The target is a bacterial cytoplasmic protein, or possibly one domain of it. The site is a largely helical surface, rich in charged side chains, that runs through a loop into a strand.

Target sequence: MVVGVMELHFALIDNDSLKQKRSVVKRIVHRCRNNFNVSVAEVEDQDFTDRATIGVVAVGNDARYIGGLLDKLEGFVDRLALAELLDAPKTIERY

The binder is an antibody Fv that starts as: VH: EVQLVESGGGVVQPGRSLRLSCAASEFTFSSHSMHWVRQAPGKGLEWVALIERRTGNKYYADSVKGRFTISRDNSKNTLYLQMNSLRAEDTAVYYCARQATPASGLGSGMDVWGQGTTVTVSS VL: EIVMTQSPAFMSATPGDKVNISCKASQDVQDFLNWYQQKPGEAAIFIIQEVSTLVPGISPRFSGSGYGTDFTLTINNIESEDAAYYFCLQNKVDPYTFGGGTKVEIK

Predicted complex (target, then binder):
């Protein structure tokens, strides 16, 4: 069993509204769920207006496929241009 | 003003190669994903290629896959399209286009286009 | 690849008319649908993002609607400067694909 984990770190430049930040995060999460077979949620920085951390988990049987899936998802969220993607560290482990 | 200027077009024979350049000015080039779009004479727009700003991942239209290569040099603020094994159907005006960023609020649209450079593939 | 079909291919309008341009996707593209305007001999201009959001600086006479596979660009109170080709673009699925275009002329 192969598990892929990715953290998406975003900046929301010039945002001072927590309501607006949560709306942006919700859009990113829904777009990921609708287009990729992954589990995705905001996992840290919930109370910050100007940043967000979204966690992504995928499961499969092939590390190359899972790595490719996470790479495609990273490109996808960056192309959405809903918030500035700062970093997307990934870990792929076999269990 | 933000500008994109294509160059390197010309008349070439089928099977030959050509390299297009797109010079960017008045914006931070490395911050933008970049596209090539072409338009055959009297025809509509055809998306050709994308290079992602962050990952460097490259995507191509099926019609050019394996023959064309998109690339960029951020130190020279220049986008490239290497076109190999050219065919008559590749005859078009080639535009480079900048993708918007989150700072603009314009989503993933191609918000700035160049004037185009003409490629003619003819015997 | 996703085929984007625009209709009509050509239309002629009178100043003041309301014009509708249809764009249909061969597969669900959700709201990943943009509109571009191109005048003859020029590069395209980005006019509508994500179905319905007007690009800043574009006339509010332009509007867009739709979701999934069926989309419409509307030009209210059309003016002579609106004579152009109009293209939809889906950017949900690689490769990105344009519609075939709609030529709008003004009498």
């Amino acid at each position: 069993m192969v598990v892929g984990v990715m953290e998406l770190h975003f900046a929301l430049i010039d945002n001072d509204s927590l309501k607006q930040k949560r709306s942006v995060v919700k859009r990113i999460v829904h777009r990921c769920r609708n287009n990729f077979n992954v589990s995705v949620a905001e996992v840290e920085d919930q109370d910050f207006t100007d940043r967000a951390t979204i966690g992504v988990v995928a499961v499969g049987n092939d590390a190359r496929y899972i790595g490719g899936l996470l790479d495609k998802l990273e490109g996808f969220v960056d192309r959405l241009a809903l918030a500035e993607l700062l970093d997307a560290p990934k870990t792929i482990e076999r269990y | 003003e933000v500008q994109l200027v294509e160059s390197g077009g010309g008349v070439v024979q089928p099977g030959r190669s050509l390299r297009l350049s797109c010079a960017a000015s008045e914006f931070t080039f490395s911050s933008h994903s970049m596209h090539w779009v072409r338009q055959a004479p009297g025809k509509g727009l055809e998306w050709v290629a994308l290079i992602e700003r962050r990952t460097g991942n490259k995507y191509y239209a099926d019609s050019v896959k394996g023959r064309f290569t998109i690339s960029r040099d951020n130190s020279k603020n220049t986008l490239y399209l290497q076109m190999n094994s050219l065919r008559a159907e590749d005859t078009a005006v080639y535009y480079c286009a900048r993708q918007a960023t989150p700072a603009s609020g314009l989503g993933s649209g191609m918000d700035v286009w160049g004037q185009g450079t003409t490629v003619t593939v003819s015997s | 690849e996703i085929v984007m079909t625009q209709s009509p291919a050509f239309m002629s309008a009178t100043p003041g008319d309301k014009v509708n341009i249809s764009c249909k996707a061969s597969q669900d593209v959700q709201d990943f649908l943009n509109w571009y305007q191109q005048k003859p001999g020029e590069a395209a201009i980005f006019i509508i993002q994500e179905v319905s959001t007007l690009v800043p600086g574009i006339s509010p006479r332009f509007s867009g609607s739709g979701y999934g596979t069926d989309f419409t660009l509307t030009i209210n109170n059309i003016e002579s400067e609106d004579a152009a080709y109009y293209f939809c673009l889906q950017n949900k699925v690689d490769p990105y694909t344009f519609g075939g275009g709609t030529k709008v002329e003004i009498k």

Numbering is sequential along each chain, and binder residues are marked heavy or light. The target's helices present basic Arg27, Arg31 and Arg79 alongside acidic Glu74 and Asp78, and its strand adds Glu84. All structures and binding effects here are model predictions, so experiments might show something different. Each round is compared with the reference, the best design so far.

## Round 1: Heavy 55

Is a colleague right to think that heavy Thr55Asn weakens binding? No, predicted binding is comparable. Neither side chain holds a steady target contact from this CDR-H2 position. Neighbouring heavy Arg54 gains a salt bridge to target Asp78, but the starting design remains the reference.

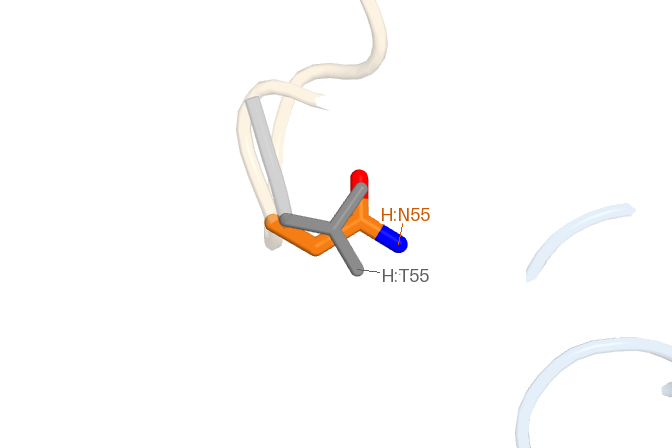
Heavy Thr55Asn with the old binder laid onto the new pose, old side chain gray and new orange; target residues, blue in close-ups, are too distant to appear. Throughout, dashed lines are the polar contacts of just the one model drawn; the discussion ignores those that don't recur across predictions.

## Round 2: Heavy 52, 53 and 101

What does heavy Glu52Tyr/Arg53Lys/Thr101Glu do to binding? It brings a large predicted reduction. In the reference's CDR-H2, heavy Glu52 pairs with target Arg79, and heavy Arg53 with target Asp78 and Glu84. Heavy Thr101 in CDR-H3 only grazes target Ala81. The variant cannot be placed reliably, so disrupted charge pairing is a plausible but unconfirmed cause.

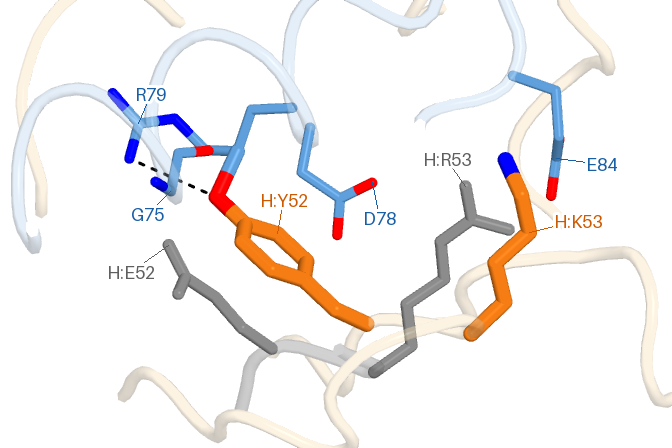
Heavy Glu52Tyr/Arg53Lys with target Gly75, Asp78, Arg79 and Glu84.

## Round 3: Light 92

Is it true that light Lys92Asn would impair recognition? No, predicted recognition improves greatly, and this becomes the reference. Both side chains merely brush target Asn35 from CDR-L3, and the contacts change elsewhere.

Light Asp31 and Asp94 gain salt bridges to target Arg27 and Arg79, respectively, and heavy Arg54 settles against target Glu74. Meanwhile, light Gln30 loses its hydrogen bond to target Asn35, light Phe32 leaves target Phe76, and light Glu50 stops pairing with target Arg31. Removing a positive charge near an arginine-rich surface may allow a better overall fit.

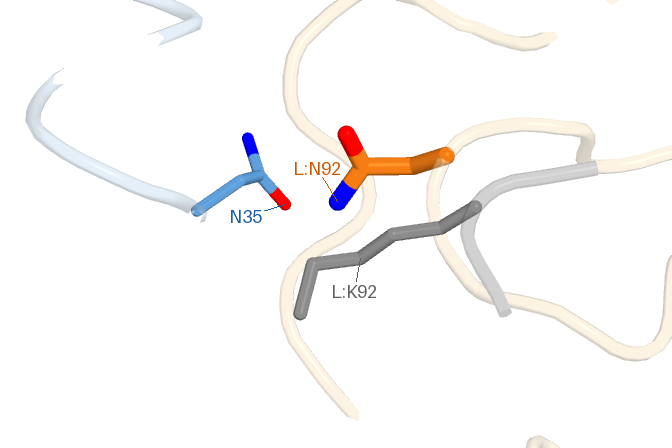
Light Lys92Asn beside target Asn35.

## Round 4: Heavy 52

Would heavy Glu52Arg make a stronger or weaker candidate? Much weaker, by prediction. The glutamate lies against target Gly75 and Arg79, forming a salt bridge with the latter. No dependable pose emerges for the variant, but the replacement probably turns attraction into repulsion while adding bulk.

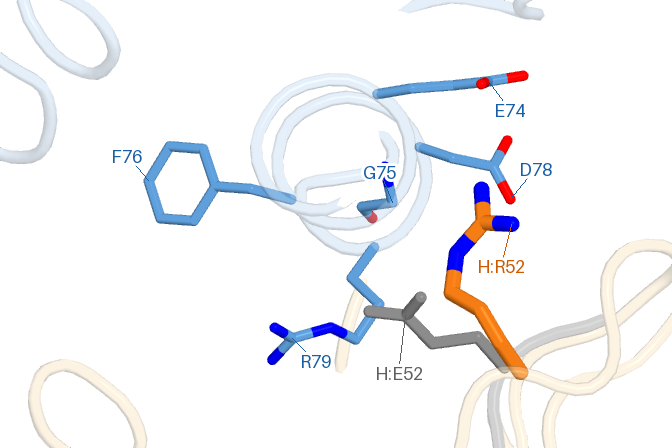
Heavy Glu52Arg laid onto the earlier pose, with target Gly75, Asp78 and Arg79.

## Round 5: Heavy 50 and 53, light 32

Does heavy Leu50Thr/Arg53Tyr with light Phe32Ala lose affinity? Yes, predicted affinity falls sharply. Heavy Leu50 in CDR-H2 rests against target Arg79, and light Phe32 in CDR-L1 against target Arg31, whereas their smaller successors hardly reach. Heavy Tyr53 packs against and hydrogen-bonds to target Asp78 but cannot form arginine's salt bridges. Any of these losses could contribute.

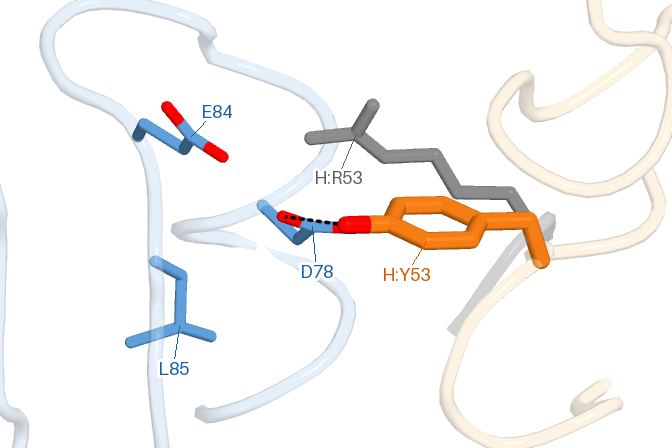
Heavy Arg53Tyr with target Asp78, Glu84 and Leu85.

## Round 6: Heavy 54 and 108, light 32

Should we worry that heavy Arg54Gly/Ser108Lys with light Phe32Lys might wreck binding? Yes, binding is predicted to worsen greatly. Heavy Arg54 pairs with target Glu74, lies along Asp78 and Leu85, and hydrogen-bonds to the Leu85 backbone. Glycine has no side chain for that work.

The variant's pose is uncertain, but the lysines may also meet like charges, since heavy Ser108 in CDR-H3 sits near target Arg79 and light Phe32 against target Arg31.

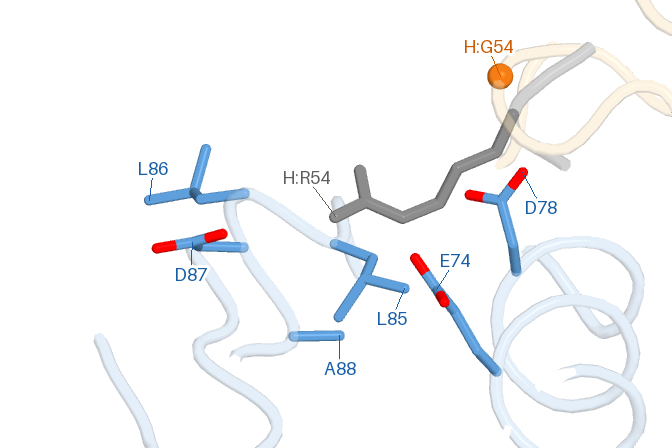
Heavy Arg54Gly laid onto the earlier pose, with target Glu74, Asp78 and Leu85.

## Round 7: Heavy 52, 53 and 107

Does heavy Glu52Gln/Arg53Gly/Gly107Ser bind more poorly, as a colleague might suspect? Yes, far more poorly in the model. The replacements remove charges that pair with target Arg79, Asp78 and Glu84, while heavy Gly107 in CDR-H3 only skims target Ala81. The missing charges are likely culprits, though there is no trustworthy pose to check.

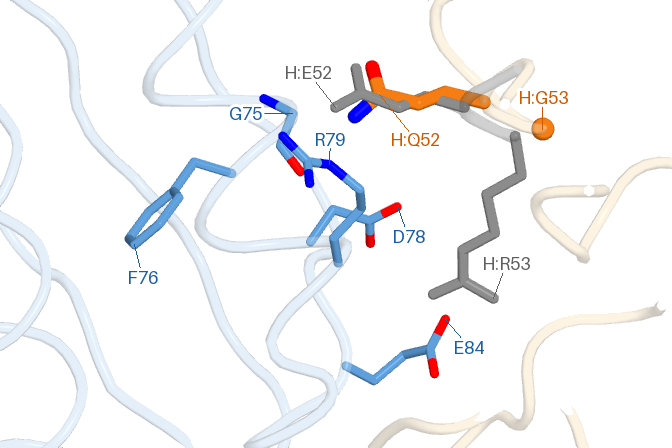
Heavy Glu52Gln/Arg53Gly laid onto the earlier pose, with target Asp78, Arg79 and Glu84.

## Round 8: Heavy 33 and 99, light 93

What comes of heavy Ser33Asn/Gln99Met with light Val93Asn? Predicted binding improves, and all three join the reference. In CDR-H3, heavy Met99 trades a hydrogen bond to the backbone of target Arg79 for packing against that residue. Flexible methionine may suit arginine's nonpolar stem.

Heavy Asn33 in CDR-H1 only grazes target Asp78 and Arg79, and light 93 has no lasting contact before or after. The gain comes despite heavy Arg53 losing its bridge to target Glu84 and heavy Arg54 its bond to target Leu85. No single replacement can take the credit.

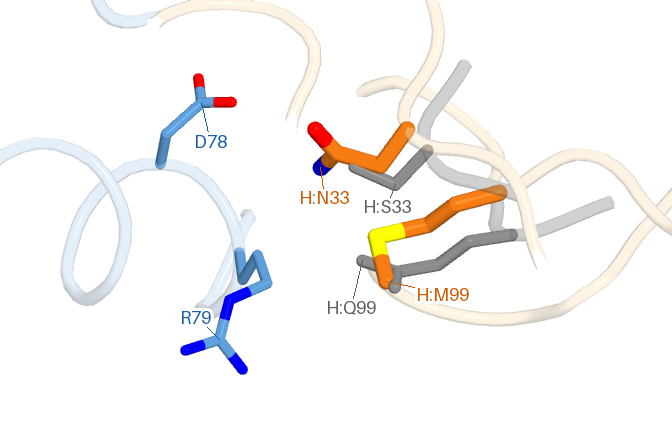
Heavy Ser33Asn/Gln99Met with target Asp78 and Arg79.

## Round 9: Heavy 102, 103 and 108

Heavy Pro102Leu/Ala103Gln/Ser108Leu would impair recognition: true or false? True, modelled recognition declines. In CDR-H3, heavy Leu102 keeps proline's contacts with target Ala81, Ala83 and Glu84, while heavy Gln103 finds no steady partner. Heavy Leu108 now presses against target Arg79 and Leu80, but heavy Met99 loses its packing on that arginine. The added bulk may displace a useful contact.

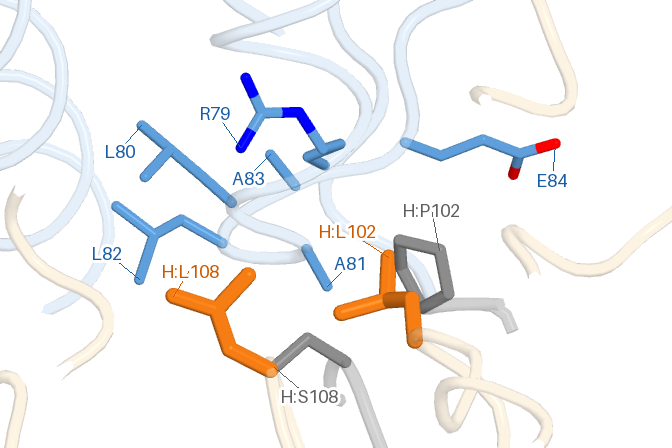
Heavy Pro102Leu/Ser108Leu with target Arg79 through Glu84.

## Round 10: Heavy 59 and 99

Is heavy Tyr59Lys/Met99Tyr a stronger or weaker candidate? It is predicted to be far weaker. Heavy Tyr59 in CDR-H2 lies near target Lys72 and Arg79, where lysine could be repelled. A rigid ring at heavy 99 may also fit against target Arg79 less easily than methionine. Without a reliable pose, both ideas remain tentative.

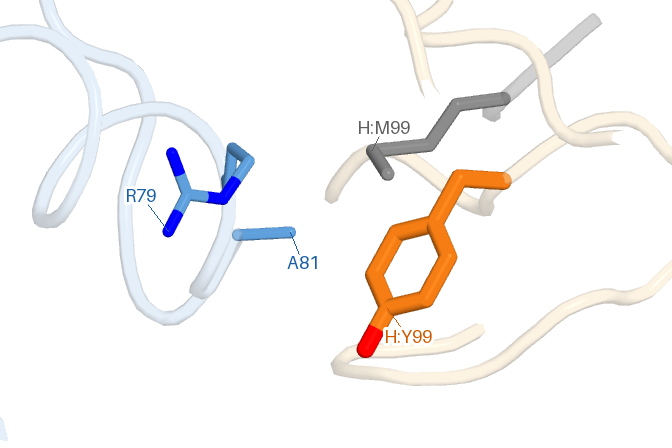
Heavy Met99Tyr with target Arg79 and Ala81.

## Round 11: Heavy 53

Does heavy Arg53Pro cost affinity? Yes, the computed loss is large. Proline cannot keep the salt bridge to target Asp78 or donate a hydrogen bond, and its ring may distort CDR-H2. The model finds no convincing placement, so these effects cannot be separated.

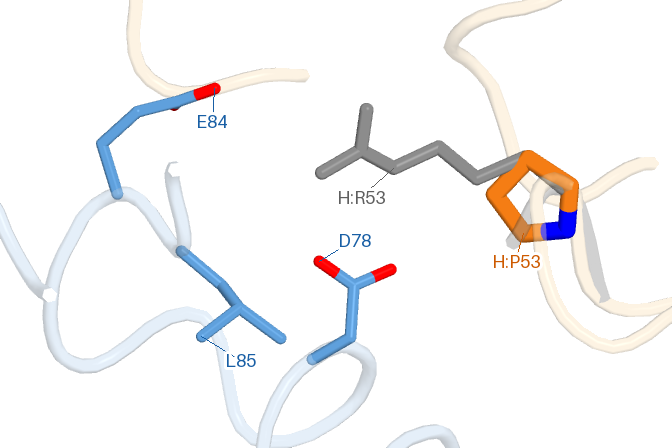
Heavy Arg53Pro laid onto the earlier pose, with target Asp78, Glu84 and Leu85.

## Round 12: Heavy 53, 59 and 103

Is heavy Arg53Asn/Tyr59Ala/Ala103Ile cause for worry? Yes, binding is expected to be much worse. Heavy Asn53 lets go of target Asp78, which now lies near the like charge of heavy Glu52. Heavy 59 and 103 remain peripheral. Farther away, heavy Pro102 loses its packing on target Glu84, and light Asn92 loses the hydrogen bonds it makes to target Arg31 in the reference, suggesting that the whole interface shifts.

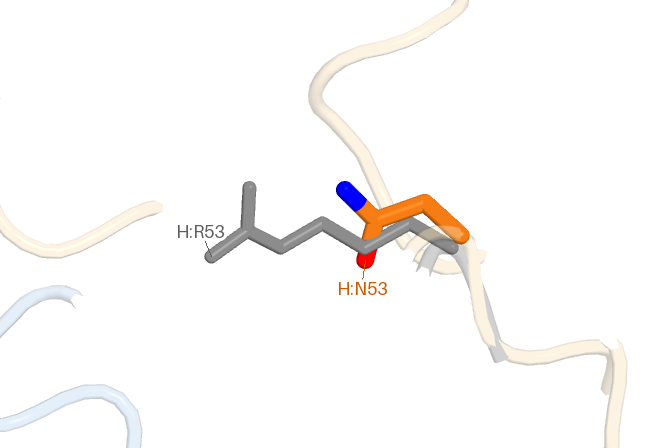
Heavy Arg53Asn with the old binder laid onto the new pose and no target residue near enough to draw.

## Round 13: Heavy 103 and light 30

Would a colleague be right to expect poorer binding from heavy Ala103Arg with light Gln30Glu? No, predicted binding is stronger, and both enter the reference. The old side chains make only glancing contact. Heavy Arg103 now lies against target Ile13 and Glu84, forming a salt bridge with the latter, while light Glu30 in CDR-L1 pairs with target Arg31. Each supplies a complementary charge, so either or both may help.

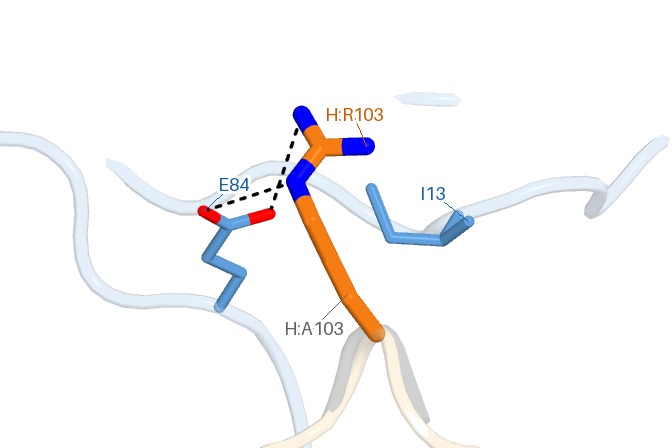
Heavy Ala103Arg with target Ile13 and Glu84.

## Round 14: Heavy 54 and 103, light 32

How does binding respond to heavy Arg54Gln/Arg103Gly with light Phe32Met? It drops steeply in the prediction. The salt bridges to target Glu74 and Glu84 vanish, and heavy Pro102 lifts off target Ala83 and Glu84. Light Met32 still covers target Arg31 and Leu80 but misses Leu82. The lost charge pairs and thinner packing may both matter.

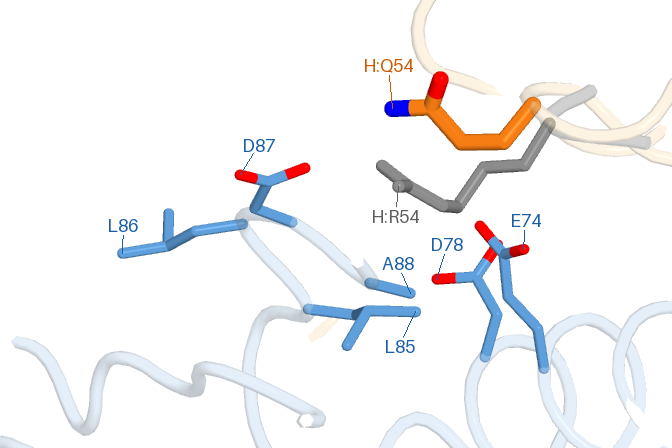
Heavy Arg54Gln with target Glu74, Asp78 and Leu85.

## Round 15: Heavy 55 and 59, light 31

Is it fair to say that heavy Thr55Asn/Tyr59Arg with light Asp31Ile impairs recognition? Yes, severely, according to the model. Heavy Arg59 puts a positive charge beside target Arg79, and light Ile31 gives up the salt bridge to target Arg27.

Heavy Asn55, roughly neutral when tried alone earlier, touches target Asp71 and hydrogen-bonds to Glu74, so the charge changes seem likelier causes. New bridges from light Glu30 to target Arg27 and from heavy Arg54 to target Asp87 do not rescue the design.

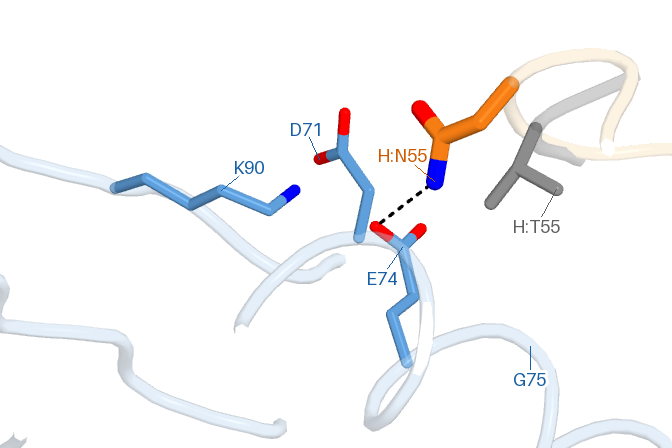
Heavy Thr55Asn with target Asp71, Glu74, Gly75 and Lys90.

## Round 16: Heavy 53

Would heavy Arg53His be stronger or weaker? Neither, as predicted binding is about the same, and the reference stays. Histidine replaces the salt bridge to target Asp78 with a hydrogen bond. Heavy Asn33 also bonds to that aspartate, and heavy Arg54 regains its bond to the target Leu85 backbone. These contacts may make up for the lost charge pair.

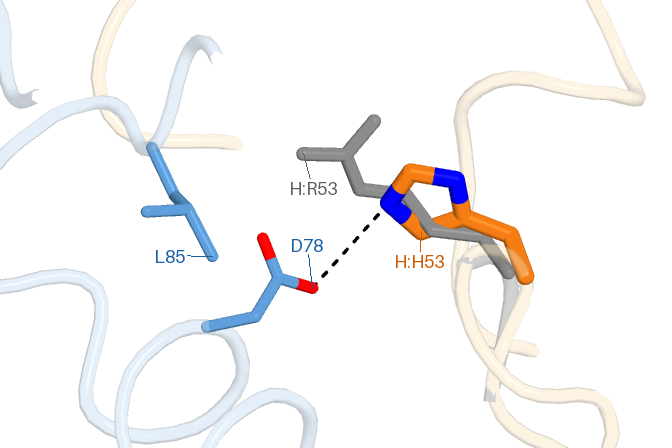
Heavy Arg53His with target Asp78 and Leu85.

## What this target wants

The best design carries heavy Ser33Asn/Gln99Met/Ala103Arg and light Gln30Glu/Lys92Asn/Val93Asn, and is predicted to bind far better than the start.

Its sequence is: VH: EVQLVESGGGVVQPGRSLRLSCAASEFTFSSHNMHWVRQAPGKGLEWVALIERRTGNKYYADSVKGRFTISRDNSKNTLYLQMNSLRAEDTAVYYCARMATPRSGLGSGMDVWGQGTTVTVSS VL: EIVMTQSPAFMSATPGDKVNISCKASQDVEDFLNWYQQKPGEAAIFIIQEVSTLVPGISPRFSGSGYGTDFTLTINNIESEDAAYYFCLQNNNDPYTFGGGTKVEIK

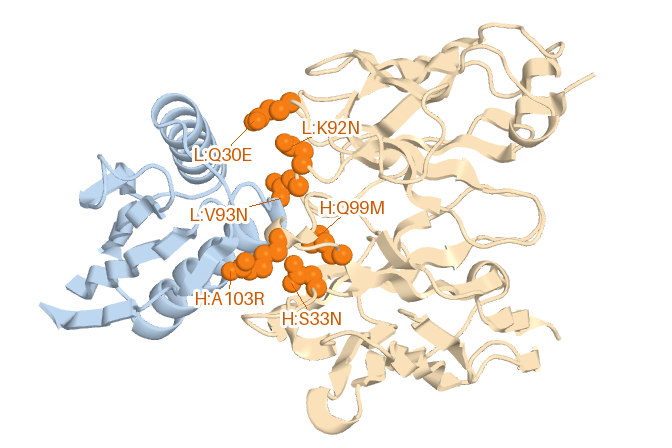
The whole final complex, target pale blue and binder pale orange, with side chains that differ from the start as orange spheres.

The predictions favor matching charges patch by patch. Acidic heavy Glu52 and light Asp94 meet target Arg79, with heavy Leu50 and Met99 packed around it and light Tyr96 adding a hydrogen bond. Light Glu30 and Asp31 meet target Arg31 and Arg27, while arginines at heavy 54 and 103 answer target Glu74 and Glu84. At heavy 53, either arginine or histidine serves as a partner for target Asp78.

They also favor keeping aromatic light Phe32 against target Arg31, Leu80 and Leu82, and compact heavy Pro102 where the target's loop meets its strand. Neutral asparagine is strongly preferred to lysine at light 92.

The clearest things to avoid are arginine at heavy 52 and proline at heavy 53. Combined replacements also argue, less directly, against positive charge at heavy 59, extra bulk at heavy 108, and trimming the side chains that reach the target's charged residues.